The target is a bacterial MarR family winged helix-turn-helix transcriptional regulator.

Target sequence: MTHVLEAPADDSNEEGKEMLTVKKPVGIDQCNCFTLRKASRRITRFYDDHLQSAGLKITQFLTIAALNELGSTTINLLAERLDVERTAMGKMVGFLERDGVVTIKPSPVDARSRVVELTPQGQGLFDEALPLWLGAQRDFEQLNGAARVASLRHELAEIKVGEAGTATSDE

Starting minibinder: NPDSEEAIRRYLREARALLERFRREAPGAMNRRSGRDLRREIDAAAHSGTPRERRRALEEAIAYMAFVLQ

All structures here are models, so every effect on binding is a prediction rather than a measurement.

Problem: How is predicted binding affected by the binder substitutions S34R and A63T?

Solution: Very negatively, and the mutant finds no reliable placement. In the starting design, Ser34 in helix 2 touches the target's Phe95 and hydrogen-bonds to Asp99, while Ala63 in helix 3 rests on its Ala88. Either larger side chain might crowd the interface. The starting design remains the running best.

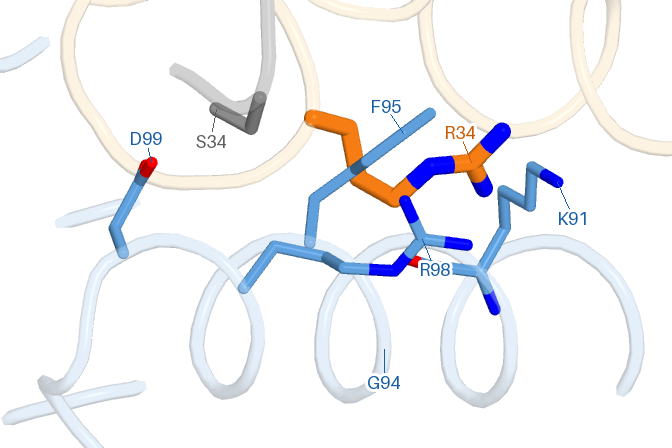
S34R, overlaid on the earlier pose near target Phe95 and Asp99, with the old side chain gray, the new one orange and target residues blue. Throughout, dashed lines are the polar contacts of just the one model drawn; the text follows the consensus of the predictions, so the two can differ.

Problem: Would the F67L mutant bind more weakly than the running best, or more strongly?

Solution: More weakly, the models suggest. The binder's Phe67, in helix 3, lies against the target's Thr59, Val84, Ala88, Met89 and Met92. Leucine keeps the backbone hydrogen bond to Thr59 but loses Met89, and new contacts from binder Val68 and Gln70 do not compensate. The ring probably fills this greasy pocket better.

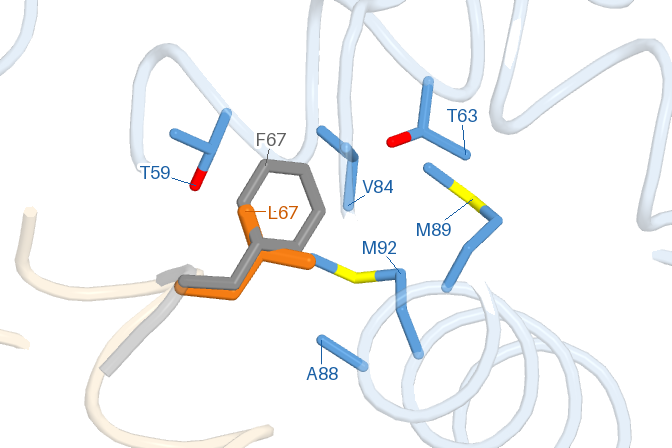
F67L with target Thr59, Val84, Met89 and Met92.

Problem: Could A26N with E41Q boost affinity?

Solution: No, predicted binding falls sharply, with no settled pose. The binder's loop residue Ala26 touches target Lys57, and Glu41 in helix 2 forms salt bridges with target Lys91 and Arg98. Losing that charge is a plausible cause, though Asn26 may contribute.

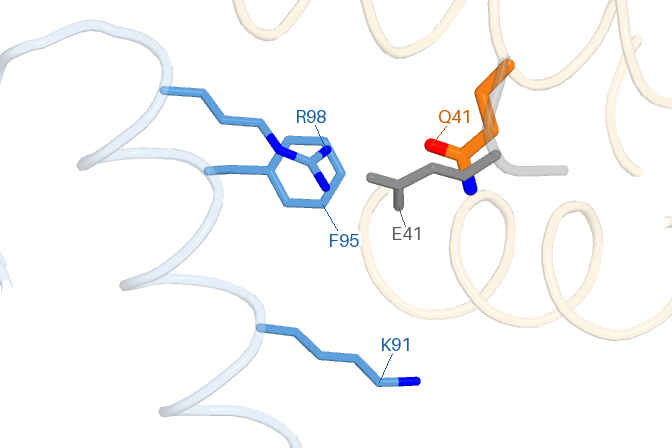
E41Q with target Lys91, Phe95 and Arg98.

Problem: What is the predicted effect of L38E?

Solution: Negative, and heavily so. Leu38 in the binder's helix 2 leans on target Phe95, whereas the mutant docks nowhere convincingly. A carboxylate is costly to strip of water and probably suits this aromatic surface poorly.

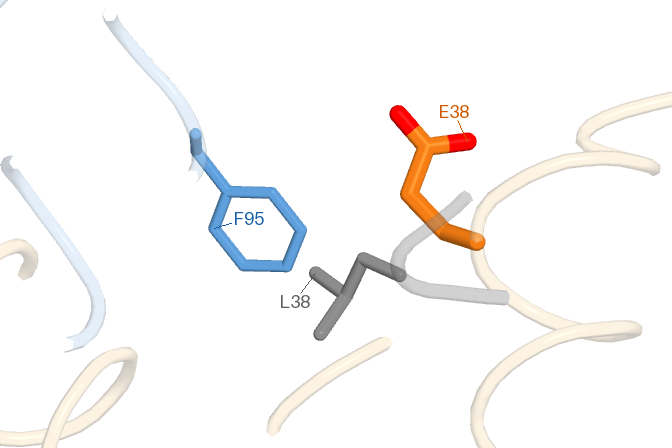
L38E, overlaid on the earlier pose beside target Phe95.

Problem: Which word fits binding by the A63L, Y64F mutant: stronger or weaker?

Solution: Weaker, by a wide predicted margin, and its position is unresolved. In helix 3 of the running best, Ala63 meets target Ala88 and Tyr64 lies across target Lys91, Met92 and Phe95. One substitution adds bulk and the other removes a hydroxyl, and this mutant cannot separate their effects.

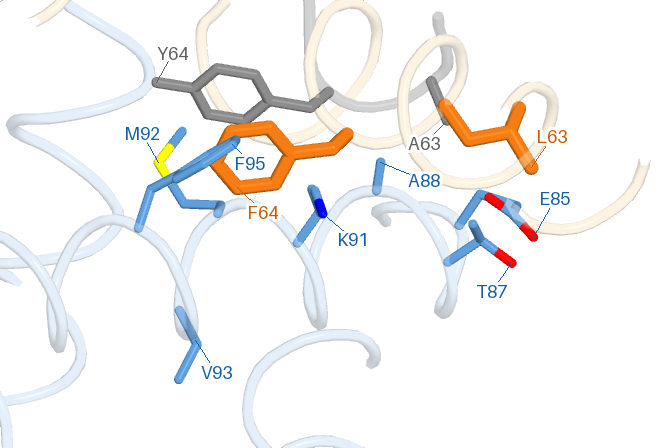
A63L and Y64F, overlaid on the earlier pose near target Ala88, Lys91, Met92 and Phe95.

Problem: Would A63V be worth keeping for binding purposes?

Solution: No, modelled binding declines steeply and no dependable complex forms. Alanine's methyl group sits against target Ala88, apparently with little room to spare. Branched valine also favors helices less than alanine does.

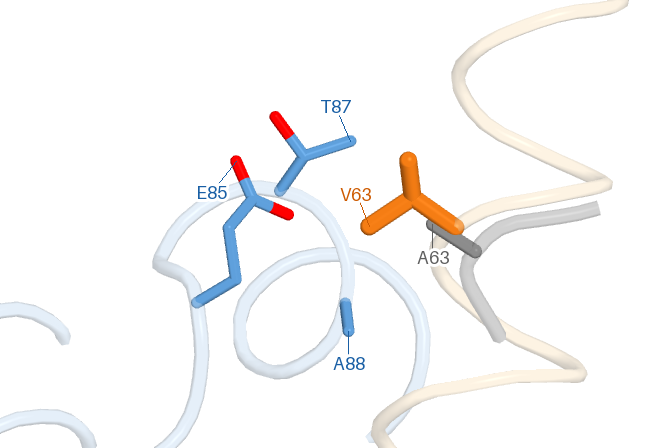
A63V, overlaid on the earlier pose near target Thr87 and Ala88.

Problem: How do A29L and E60R affect predicted binding?

Solution: Very negatively, leaving the docking uncertain. The binder's Ala29, in helix 2, only grazes target Gly55 and Gln60. Its Glu60, in helix 3, touches target Thr87 and pairs with Lys91. Arginine could turn that attraction into repulsion, although the leucine may share the blame.

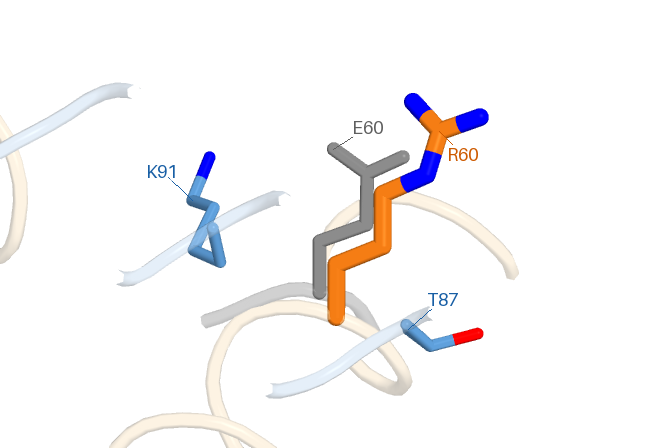
E60R with target Thr87 and Lys91.

Problem: Would the A29T, A63I mutant bind more weakly or more strongly?

Solution: Much more weakly, according to the models, which give it no clear pose. Isoleucine facing target Ala88 plausibly repeats valine's crowding. What threonine does at the binder's lightly engaged position 29 cannot be told apart.

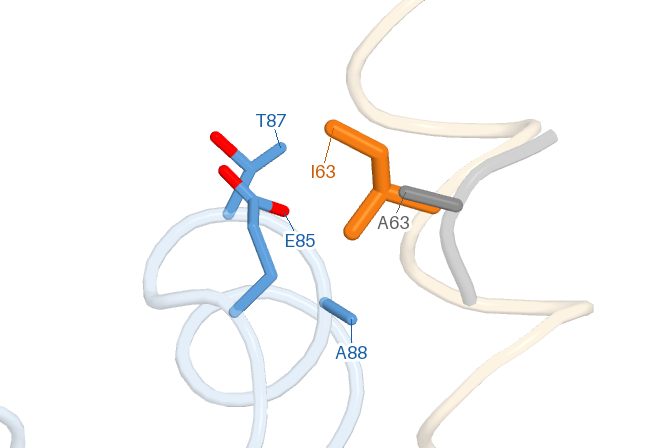
A63I, overlaid on the earlier pose near target Thr87 and Ala88.

Problem: Could G28A boost affinity?

Solution: Yes, it is predicted to. The binder's loop residue Gly28 hardly reaches target Gly55, while alanine makes firm contact and may also stiffen the loop. The gain comes even though binder Arg32 loses its hydrogen bond to target Ala54 and Glu41 leaves target Phe95. This mutant becomes the running best.

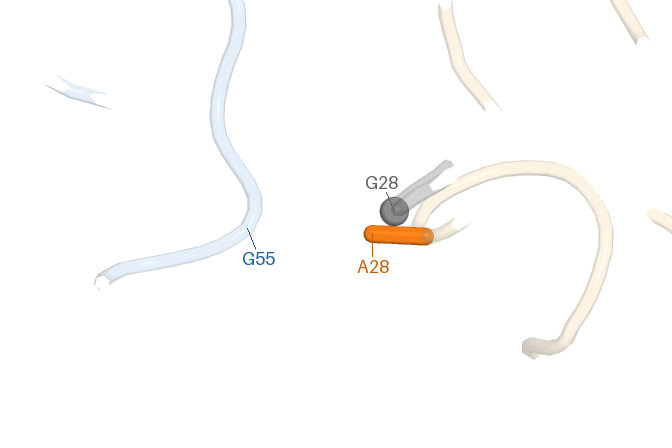
G28A beside target Gly55.

Problem: What is the predicted effect of Y64F on this running best?

Solution: Negative, and strongly so, with no trustworthy placement. Phenylalanine retains the ring that the binder's Tyr64 sets against target Lys91, Met92 and Phe95. The missing hydroxyl has no evident hydrogen bond to the target, so the contacts do not explain the drop.

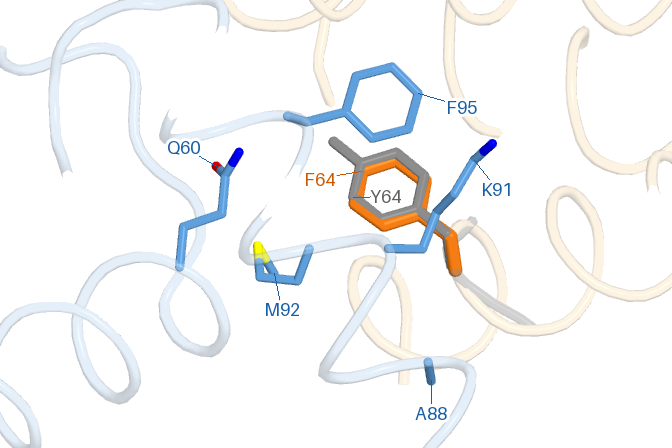
Y64F with target Lys91, Met92 and Phe95.

Problem: Is the E41T mutant's binding stronger or weaker?

Solution: Far weaker in the models, where it fails to settle on the target. Threonine is short and neutral, so it cannot reproduce Glu41's salt bridges to target Lys91 and Arg98. This lone substitution suggests that the glutamate's charge, its reach or both matter.

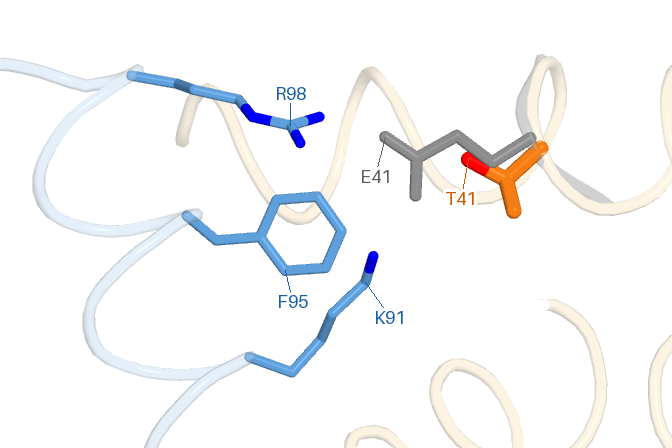
E41T, overlaid on the earlier pose near target Lys91 and Arg98.

Problem: Would S34R with F67W be worth adopting?

Solution: No, predicted binding declines greatly and the pose becomes doubtful. Arginine again replaces the small serine that hydrogen-bonds to target Asp99, and tryptophan may overfill the pocket around target Val84, Met89 and Met92. Neither is tested alone, so either could be responsible.

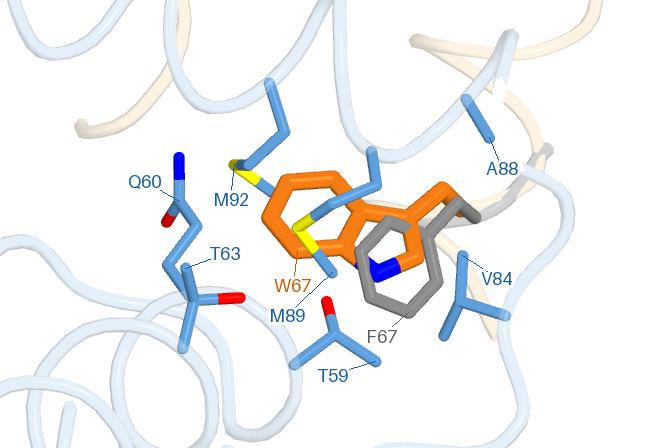
F67W, overlaid on the earlier pose among target Thr59, Val84, Met89 and Met92.

Problem: How is predicted binding affected by A29P with Y64F?

Solution: Positively. Phe64 keeps tyrosine's partners, target Lys91, Met92 and Phe95, and Pro29 makes no lasting target contact, but the binder around it shifts. Met30 now touches target Asp99, Arg33 forms a salt bridge with it, and Asn31 hydrogen-bonds to target Gln60. Meanwhile, Ala26 releases target Lys57, and Arg32 releases Gly55 and Asp99.

Since Y64F alone fares badly on the same design, proline makes the difference, perhaps by reshaping the start of helix 2. Both substitutions enter the running best.

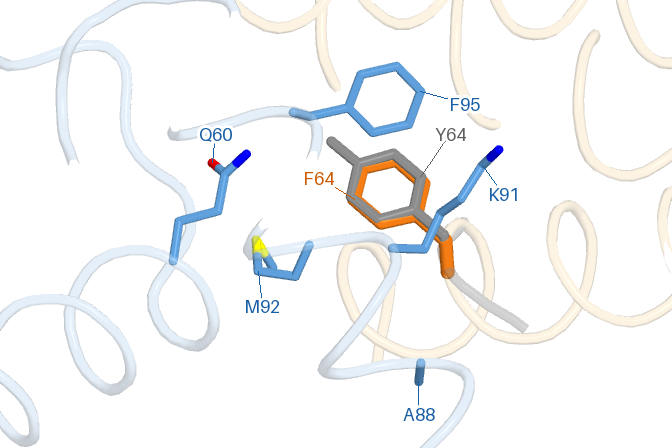
Y64F with target Gln60, Lys91, Met92 and Phe95.

Problem: Would the R23E, A28G mutant bind more weakly than the running best, or more strongly?

Solution: More strongly, by prediction. Binder position 23, in helix 1, has no steady hold on the target with either side chain, and restoring Gly28 loosens its own contact with target Gly55. However, the binder's Pro27 gains target Gln52, Gly55 and Leu56, while Glu25 loses a backbone hydrogen bond to target Lys57. Glycine may let the loop settle beside Pro29, though Glu23 could also act indirectly. Both are carried forward.

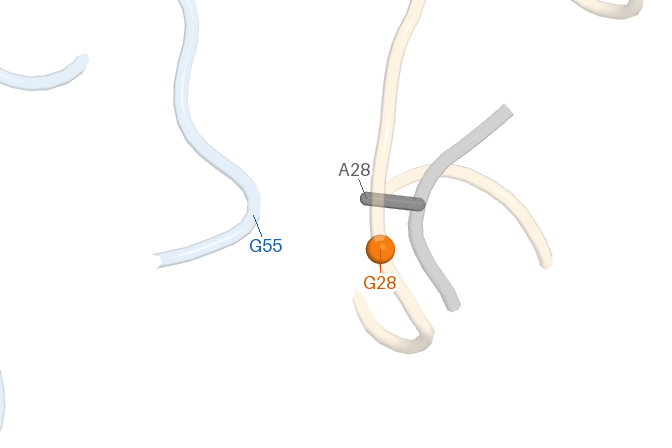
A28G beside target Gly55.

Problem: Could P27Y with D37E boost affinity?

Solution: No, expected binding falls. The binder's Pro27 nestles against target Gln52, Gly55, Leu56 and Lys57, of which tyrosine keeps only Gln52. In helix 2, Glu37 still touches target Phe95 but loses Asp37's salt bridge to Arg98, despite having the same charge. Both losses may count, and Glu25 regaining its bond to Lys57 does not offset them.

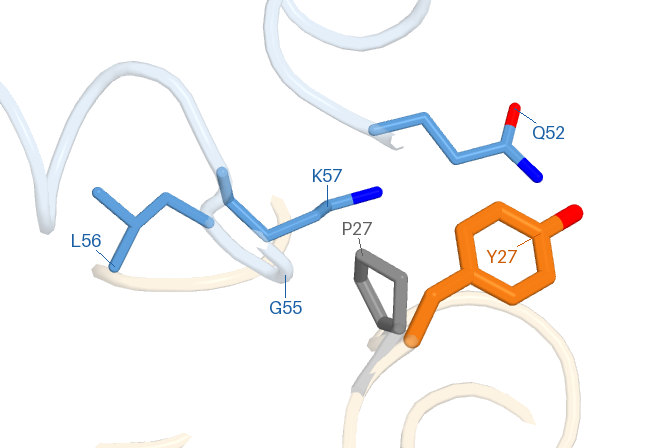
P27Y with target Gln52, Gly55, Leu56 and Lys57.

Problem: What is the predicted effect of F67R with Q70M?

Solution: Negative. The binder's Arg67 keeps target Thr59 and Val84 and gains a salt bridge to Glu85, but gives up Met89 and Met92. At the binder's tail, Gln70 merely brushes target Thr44 and Thr59, and methionine only Thr44. As with F67L, poorer filling of the pocket is the likely cause.

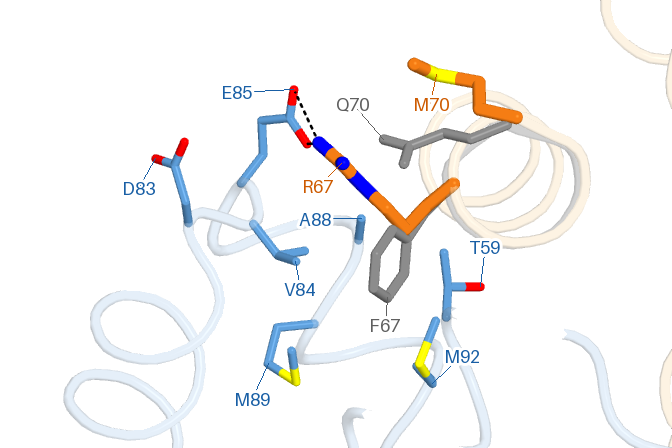
F67R and Q70M with target Thr59, Val84, Glu85, Met89 and Met92.

Problem: Is binding by the L38Q, E41L mutant stronger or weaker?

Solution: Much weaker, the models indicate. Gln38 loses leucine's contact with target Phe95, Leu41 loses glutamate's salt bridge to target Lys91, and binder Val68 slips off target Gln60. Each new side chain seems mismatched to its partner, consistent with L38E and E41T.

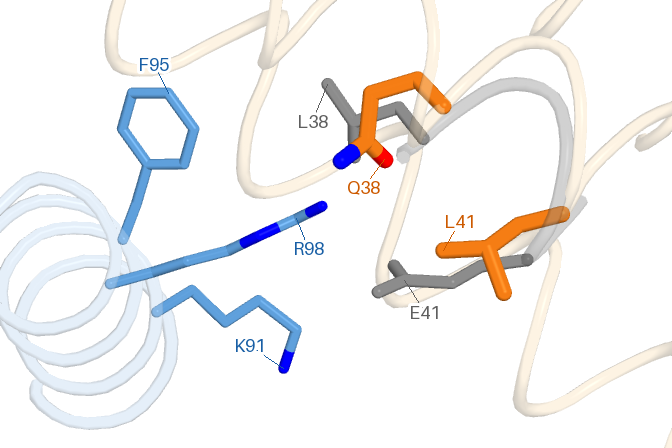
L38Q and E41L with target Lys91, Phe95 and Arg98.

The best design overall carries R23E, A29P and Y64F. It has a confidently modelled interface and is predicted to bind far better than the start.

Final sequence: NPDSEEAIRRYLREARALLERFEREAPGPMNRRSGRDLRREIDAAAHSGTPRERRRALEEAIAFMAFVLQ

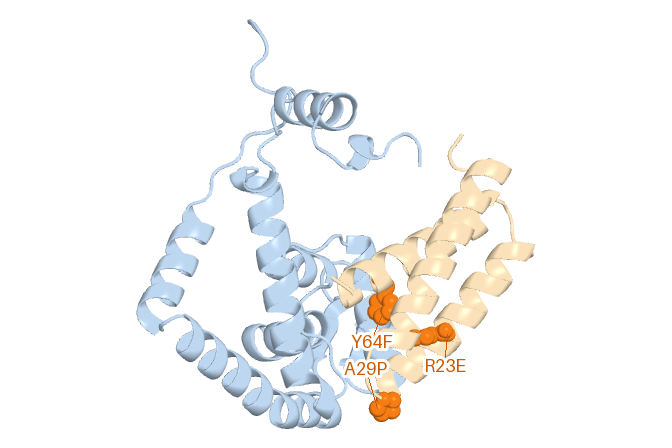
The final complex, with the target pale blue, the binder pale orange and side chains that differ from the start as orange spheres.

For this target, the predictions favor a hydrophobic center: binder Phe67 in the Val84, Met89 and Met92 pocket, Leu38 on target Phe95, and an aromatic ring at position 64, where phenylalanine succeeds only alongside Pro29. Binder Ala63, facing target Ala88, is best left small, and probably Ser34 too.

Around that center, they favor complementary charges, with binder Glu41 meeting Lys91, Asp37 meeting Arg98 and Arg33 meeting Asp99. The binder's Pro27, Gly28 and Pro29 stretch appears to seat Pro27 against target Gly55 and Leu56, with Asn31 hydrogen-bonding nearby. The models argue against bulk at position 63, polar side chains at 38, removing the glutamate at 41 and replacing the phenylalanine at 67.